Student: The target is a DUF4240 domain-containing protein from Rhodobacterales.

Target sequence: MEPLADDKFWKSIGLIEGTGWSDAKTDLAPLVYFLSKQTDNTIFSFEEALSRKVHALDTRKHYRRMCGFFPGQADTFLYKRLAVVAQGERVFEAILTSPKRYMRWPTDWLEQLLYTAREAYELKHGTEMPFSATVSVESFENESGWRS

Starting binder: NEEKEEIRENAKLYALFLKEEVEEAEESENPKEDAINFLAEFLAGIGSAKFDEEALEIIVAIAFLAFIYKLTGDEEIKELIEEKLKKLEELVN

Modelled complex:
């Protein structure tokens, strides 16, 4: 599956509302609704693009900045990577290229972003999304990012 | 068993983190702030991880030496860190 083109992906991310102090489902509702009105191929290509960006942040240097010296923070690391993607293209690219630019903030996790394509598909069709991205979002699975 | 593997993996992770801290010290734009933040984060996290006693002693020694290296740039400190990192890597590998 080809990932959604970057300009379209980041425009979709721009639909996320709120500052992270509100309920995550409320913040993500405009994105979920927008995706539910797109073609199935667009929903799948959004999931692919999201998964690839989250996977790209799965490196030891990013972990060190997001989780400090606390080992085994697999879920925390995933949710913080998703929160970085949710901040948009400028923030994502800055942190991707320079992990030291990551700074913690009170609501620096966004687990629910992970499910938005799935939720949009289910809203559109009433059935489970029959698609899985080609790369893993799970922590510690980006081999090149963890090689010494 | 799972606990033994966790202990070994914690030590490996800390060895890599500490090695990277030393490498980053040479390019630090704000050495004092970086040193203080490093030590604070190290102390916050180390209490939550399990280690063999010997590995832990080496890890703590490296962390304080890395703190001094970040502040001073002393190449003798760096050499001592590298010696201890080698010993730690042999212990956990």
């Amino acid at each position: 599956m080809e990932p959604l083109a970057d300009d379209k992906f980041w425009k979709s991310i721009g639909l996320i509302e709120g500052t992270g102090w509100s309920d995550a489902k409320t913040d993500l509702a405009p994105l979920v609704y927008f995706l539910s009105k797109q073609t199935d191929n667009t929903i799948f290509s959004f999931e692919e693009a999201l998964s690839r960006k989250v996977h790209a942040l799965d490196t030891r240097k990013h972990y060190r900045r997001m989780c400090g010296f606390f080992p085994g923070q697999a879920d925390t690391f995933l949710y913080k990577r998703l929160a970085v993607v949710a901040q948009g293209e400028r923030v994502f690219e800055a942190i991707l290229t320079s992990p030291k630019r990551y700074m913690r903030w009170p609501t620096d996790w966004l687990e629910q972003l992970l499910y938005t394509a799935r939720e949009a598909y289910e809203l559109k069709h009433g059935t489970e999304m029959p698609f899985s991205a080609t790369v893993s979002v799970e922590s510690f699975e980006n081999e090149s990012g963890w090689r010494s | 068993n799972e606990e033994k593997e966790e202990i070994r993996e914690n030590a490996k992770l800390y060895a890599l983190f500490l090695k990277e801290e030393v490498e980053e010290a040479e390019e630090s734009e704000n050495p004092k702030e970086d040193a203080i933040n490093f030590l604070a984060e190290f102390l916050a996290g180390i209490g939550s991880a399990k280690f063999d006693e010997e590995a832990l002693e080496i890890i703590v020694a490296i962390a304080f030496l890395a703190f001094i290296y970040k502040l001073t740039g002393d190449e003798e400190i760096k050499e001592l860190i590298e010696e201890k990192l080698k010993k730690l890597e042999e212990l956990v590998n």

Tutor: All structures and binding outcomes here are computed, not measured.

Student: Might the Tyr14→Met + Glu20→Gln variant be expected to bind the target more poorly?

Tutor: Yes, much poorer binding is expected. In the parent sequence, binder Tyr14 touches target Phe69 and hydrogen-bonds to its backbone, while binder Glu20 forms a salt bridge with target Arg60. The mutations remove both hydroxyl and charge, and the variant cannot be placed reliably. Either loss could be responsible.

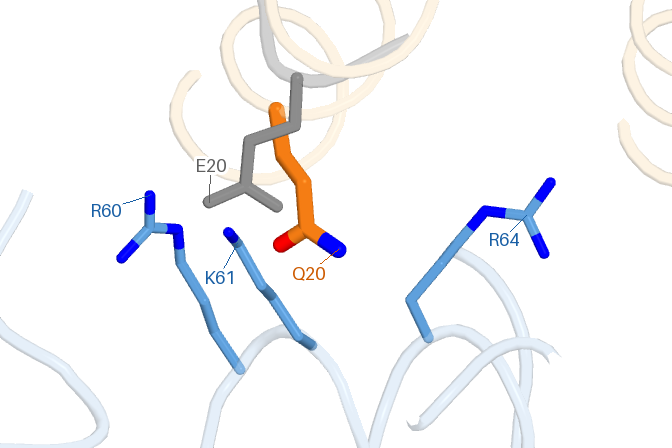
Glu20→Gln near target Arg60, Lys61 and Arg64, with the old side chain gray, the new one orange and target residues blue. Dashes in these pictures mark polar contacts in a single prediction; a bond that most other predictions lack is treated as absent in the text.

Student: Quick sanity check on Phe17→Ala + Glu41→Tyr: gain, loss, or wash?

Tutor: A large predicted loss. Phe17, on the binder's first helix, lies against target Arg60, Tyr63, Arg64 and Phe69. Glu41, on its second, pairs with target Arg64. No dependable complex emerges; losing the ring's broad contact is a plausible cause, though not isolated here.

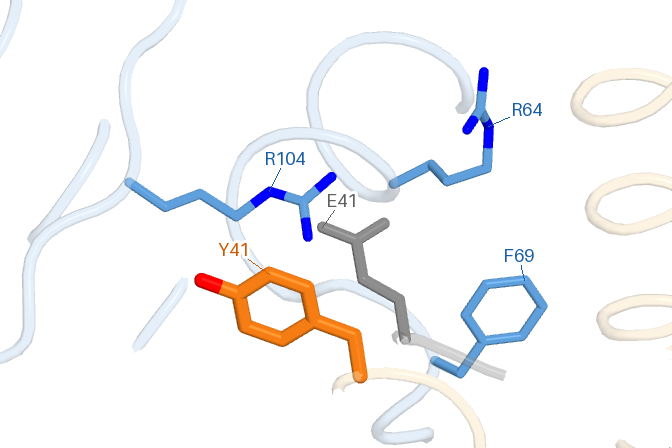
Glu41→Tyr beside target Arg64, Phe69 and Arg104.

Student: Before I put Phe17→Tyr on the order sheet, does it hurt binding?

Tutor: Yes, predicted binding suffers badly. Tyrosine keeps the ring's contacts and adds a hydrogen bond to the target's Arg60 backbone, but binder Leu13 loses target Pro71. Perhaps accommodating the hydroxyl shifts the helix.

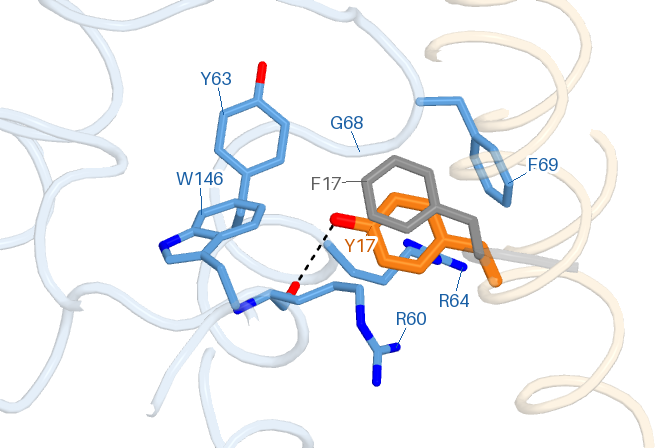
Phe17→Tyr among target Arg60, Tyr63, Arg64, Gly68, Phe69 and Trp146.

Student: What happens when the binder carries Phe42→Tyr?

Tutor: Predicted binding deteriorates sharply. Either ring touches target Phe69, and binder Asn10 loses target Pro71 while other contacts form. Burying an unpaired hydroxyl might be costly, but the contacts don't settle it.

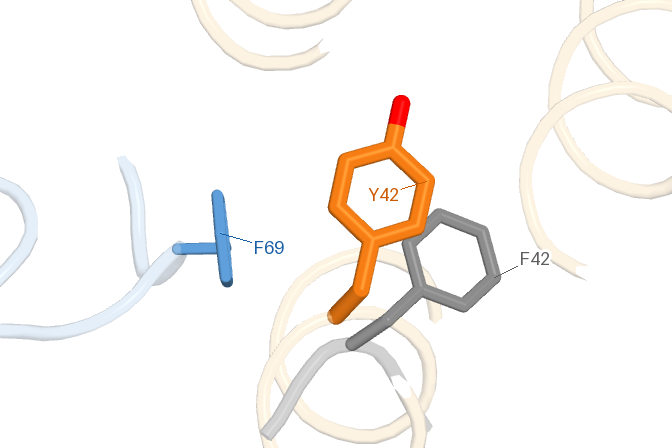
Phe42→Tyr next to target Phe69.

Student: Might Tyr14→Phe + Glu24→Arg be expected to bind more poorly?

Tutor: Yes, far more poorly, with no trustworthy modelled arrangement. Binder Glu24 normally pairs with target Arg65 and touches Lys100, so arginine could be repelled. Phenylalanine also cannot make binder Tyr14's hydrogen bond, and the effects are inseparable.

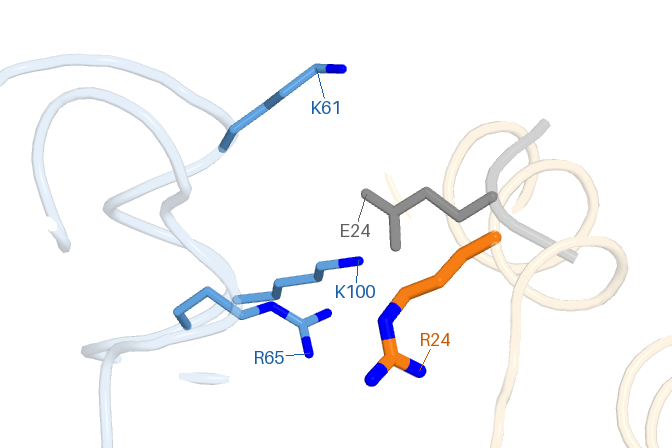
Glu24→Arg near target Lys61, Arg65 and Lys100.

Student: Phe17→Arg + Glu20→Thr: gain, loss, or wash?

Tutor: A heavy computed loss, leaving the binder's position uncertain. A positive charge replaces the ring between target Arg60 and Arg64, and the acid that paired with Arg60 disappears. Both plausibly clash with what this basic surface needs.

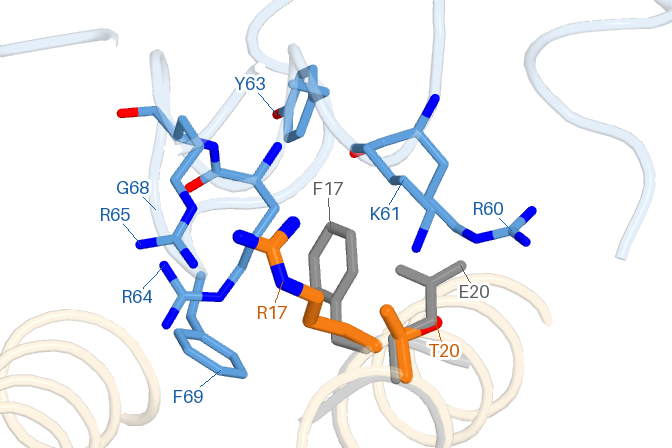
Phe17→Arg + Glu20→Thr laid onto the parent's pose, with target Arg60, Lys61, Tyr63, Arg64, Arg65, Gly68 and Phe69.

Student: Before I order Glu24→Lys + Glu41→Asp, does it hurt binding?

Tutor: Yes, severely in the prediction, which finds no convincing fit. The original glutamates pair with target Arg65 and Arg64, respectively. Lysine reverses one charge and aspartate shortens the other's reach. Repulsion is a reasonable suspect, but neither mutation is tested alone.

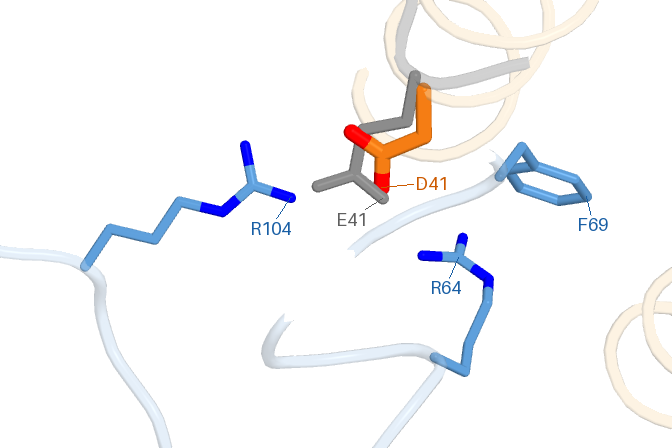
Glu41→Asp laid onto the parent's pose, with target Arg64, Phe69 and Arg104.

Student: What happens with Tyr14→Trp + Leu16→Gln?

Tutor: Binding is predicted to fall steeply. Tryptophan still touches target Phe69, and glutamine touches target Arg60 as leucine does. However, the hydrogen bond to Phe69's backbone disappears, as does binder Asn10's contact with target Pro71. Tyrosine may matter, though it is never changed alone.

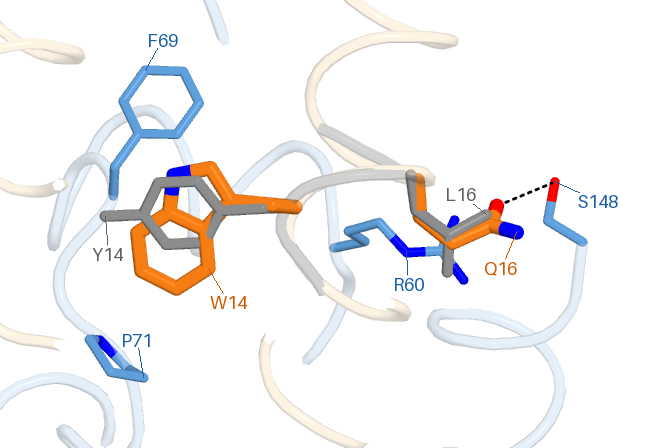
Tyr14→Trp + Leu16→Gln with target Arg60, Phe69, Pro71 and Ser148.

Student: Might Leu18→Trp be expected to weaken binding?

Tutor: Yes, a large drop is expected. Leucine only grazes target Phe69, whereas tryptophan rests against it, but binder Phe17 loses target Arg60. The added bulk may disturb an already snug fit.

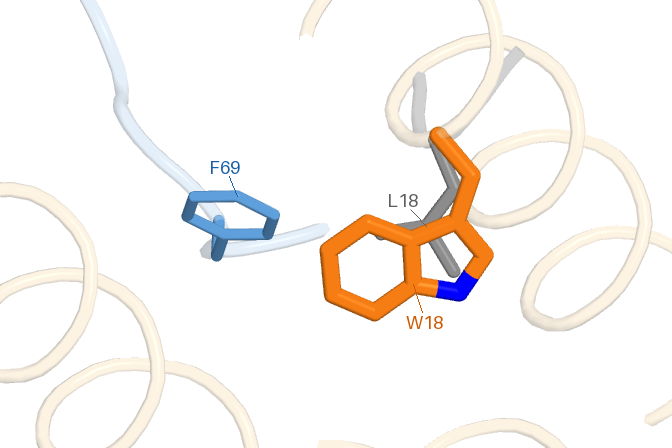
Leu18→Trp beside target Phe69.

Student: Quick check on Phe38→Trp: gain, loss, or wash?

Tutor: A large predicted loss. Binder Phe38 is one of several rings around target Phe69, and with tryptophan no reliable complex forms. There is probably too little room for the bigger ring.

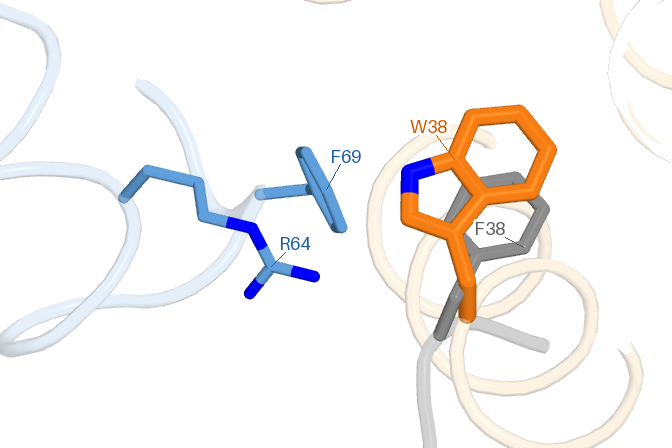
Phe38→Trp near target Arg64 and Phe69.

Student: Before Glu21→Tyr goes on the order sheet, does it hurt binding?

Tutor: No, it's predicted to be essentially neutral, so the parent sequence stays. Tyrosine only brushes target Arg64, which loses its salt bridges to both binder Glu21 and Glu41. A new hydrogen bond from binder Ala25's backbone to target Lys100 may compensate.

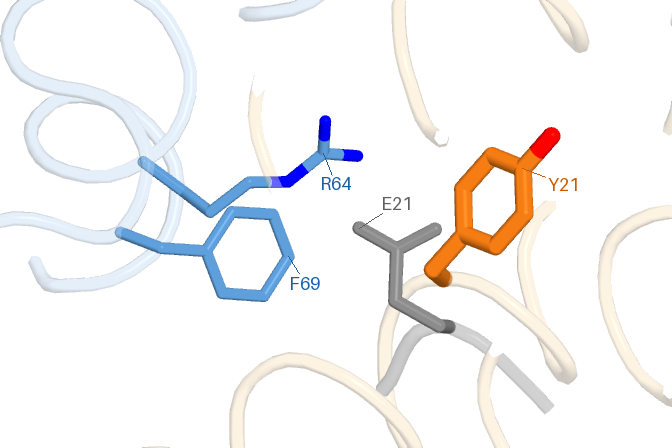
Glu21→Tyr beside target Arg64 and Phe69.

Student: What happens with Glu21→Gln + Phe38→Ser?

Tutor: Modelled binding deteriorates greatly, with no credible placement. The binder loses an acid facing target Arg64 and a ring against target Phe69. Since tyrosine is tolerated in place of that acid, the missing ring is the likelier cause.

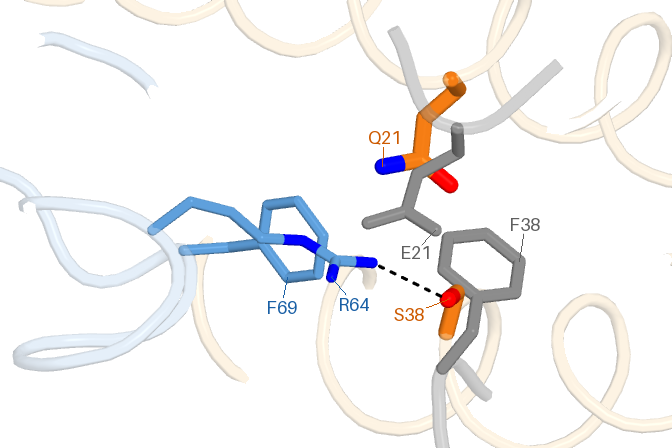
Glu21→Gln + Phe38→Ser with target Arg64 and Phe69.

Student: Might Glu21→Gln + Glu24→Asp be expected to bind more poorly?

Tutor: Yes, much more poorly, and the predicted geometry is unreliable. Glutamine drops the charge facing target Arg64, while aspartate may fall short of target Arg65. That suggests length matters at binder position 24, although glutamine could contribute. The starting binder remains the parent sequence.

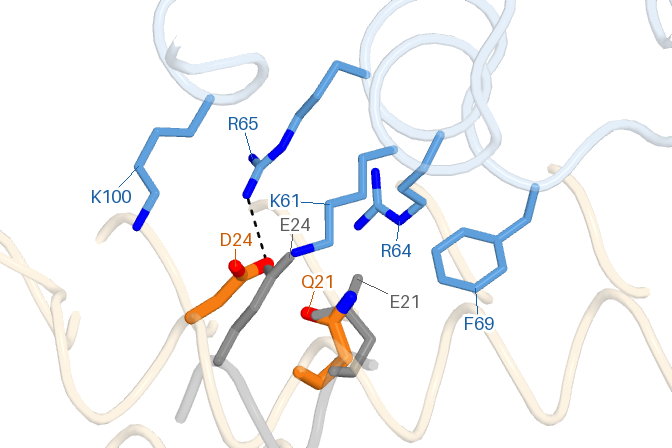
Glu21→Gln + Glu24→Asp with target Lys61, Arg64, Arg65, Phe69 and Lys100.

Student: Asn37→Glu + Gly45→Ala: gain, loss, or wash?

Tutor: A predicted gain, making this the parent sequence. Binder Gly45 scarcely reaches target Phe69 and Phe70; alanine's methyl meets both, though binder Ala44 loses Phe70. Neither residue at binder position 37 makes a steady contact. Alanine may fill a gap and steady the helix, but glutamate's charge could also help.

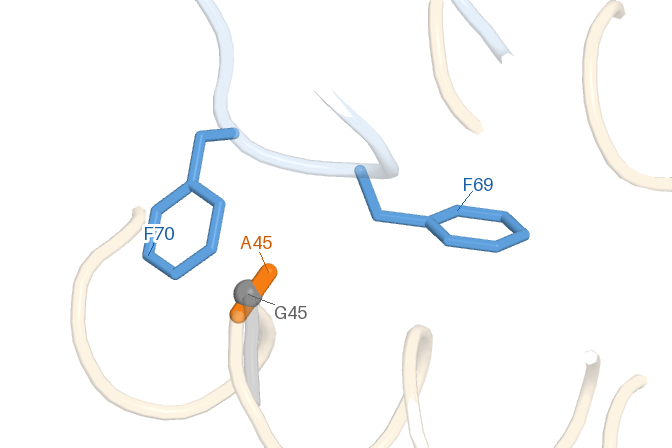
Gly45→Ala against target Phe69 and Phe70.

Student: Before I order Glu20→Asp, does it hurt binding?

Tutor: No, it's predicted to help, and it joins the parent sequence. Glutamate pairs only with target Arg60, whereas aspartate bridges Arg60 and Lys61. Binder Glu37 also gains a salt bridge to target Arg65. The shorter acid seems better positioned between the two positive charges.

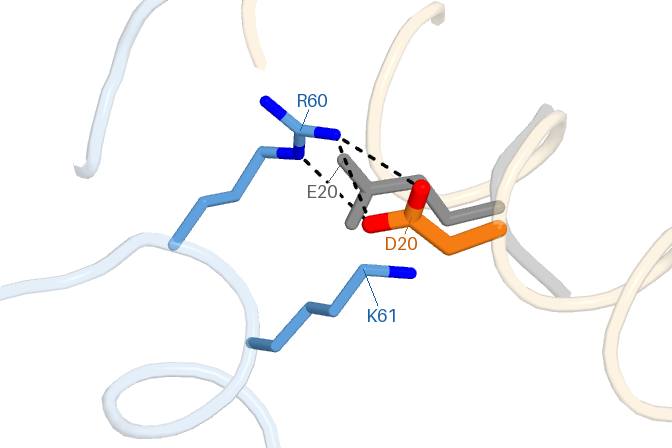
Glu20→Asp with target Arg60 and Lys61.

Student: What happens when the binder carries Leu16→Gly?

Tutor: Predicted binding improves, so this is carried forward too. Leucine's contact with target Arg60 gives way to a hydrogen bond from the binder's backbone. Binder Asp20 now nestles against target Lys61, and binder Glu23 forms a salt bridge with it. Glycine usually destabilizes helices, but here it may allow a closer approach.

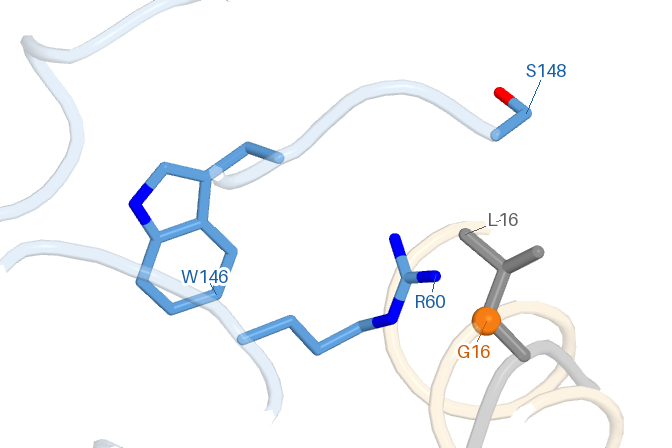
Leu16→Gly near target Arg60, Trp146 and Ser148.

Student: Might Glu37→Asp be expected to bind more poorly?

Tutor: No, binding should be similar. In the current parent sequence, Glu37 bridges target Arg64 and Arg65, and aspartate keeps both links. Either length apparently serves, and glutamate stays.

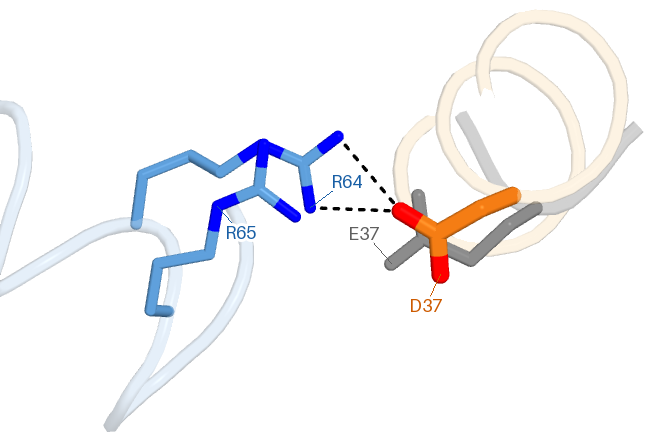
Glu37→Asp with target Arg64 and Arg65.

Student: Quick check on Glu41→Thr: gain, loss, or wash?

Tutor: A predicted wash, so it isn't adopted. Threonine gives up the salt bridge to target Arg64, keeps contact with Phe69 and adds Gly68. Binder Glu21 and Glu37 also pair with that arginine in the parent sequence, perhaps making this charge dispensable.

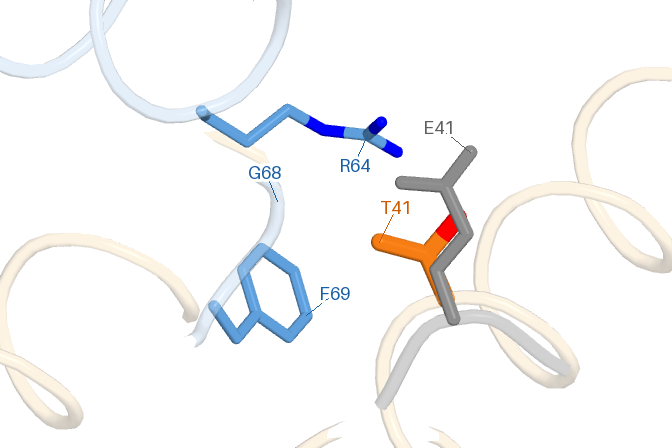
Glu41→Thr beside target Arg64, Gly68 and Phe69.

Student: Which design comes out best overall?

Tutor: The one carrying Leu16→Gly + Glu20→Asp + Asn37→Glu + Gly45→Ala. Its interface is confidently modelled, and it is predicted to bind far better than the starting binder.

Final sequence: NEEKEEIRENAKLYAGFLKDEVEEAEESENPKEDAIEFLAEFLAAIGSAKFDEEALEIIVAIAFLAFIYKLTGDEEIKELIEEKLKKLEELVN

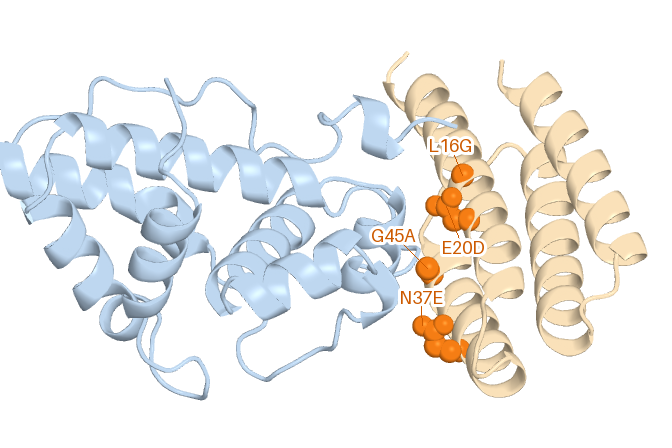
The final complex, with the target pale blue, the binder pale orange and side chains that differ from the start as orange spheres.

Student: So what does this target want from a binder?

Tutor: The predictions favor a close hydrophobic fit around the target's Phe69, Phe70 and Pro71 loop. Binder Tyr14, Phe17, Phe38 and Phe42 surround Phe69, with Tyr14 hydrogen-bonding to its backbone and little Ala45 meeting both Phe69 and Phe70. Binder Asn10, Leu13 and Ala49 cover Pro71.

They also favor acids facing the target's basic residues: binder Asp20 for Arg60 and Lys61, Glu24 for Arg65, and either acid at position 37 for Arg64 and Arg65. Glycine suits binder position 16, while positions 21 and 41 each tolerate an uncharged replacement.

They argue against tryptophan at binder positions 18 and 38 and added hydroxyls at 17 and 42. Less certainly, because the evidence comes from paired mutations, they disfavor replacing Tyr14, removing the rings at 17 or 38, and placing positive charges at 17 or 24.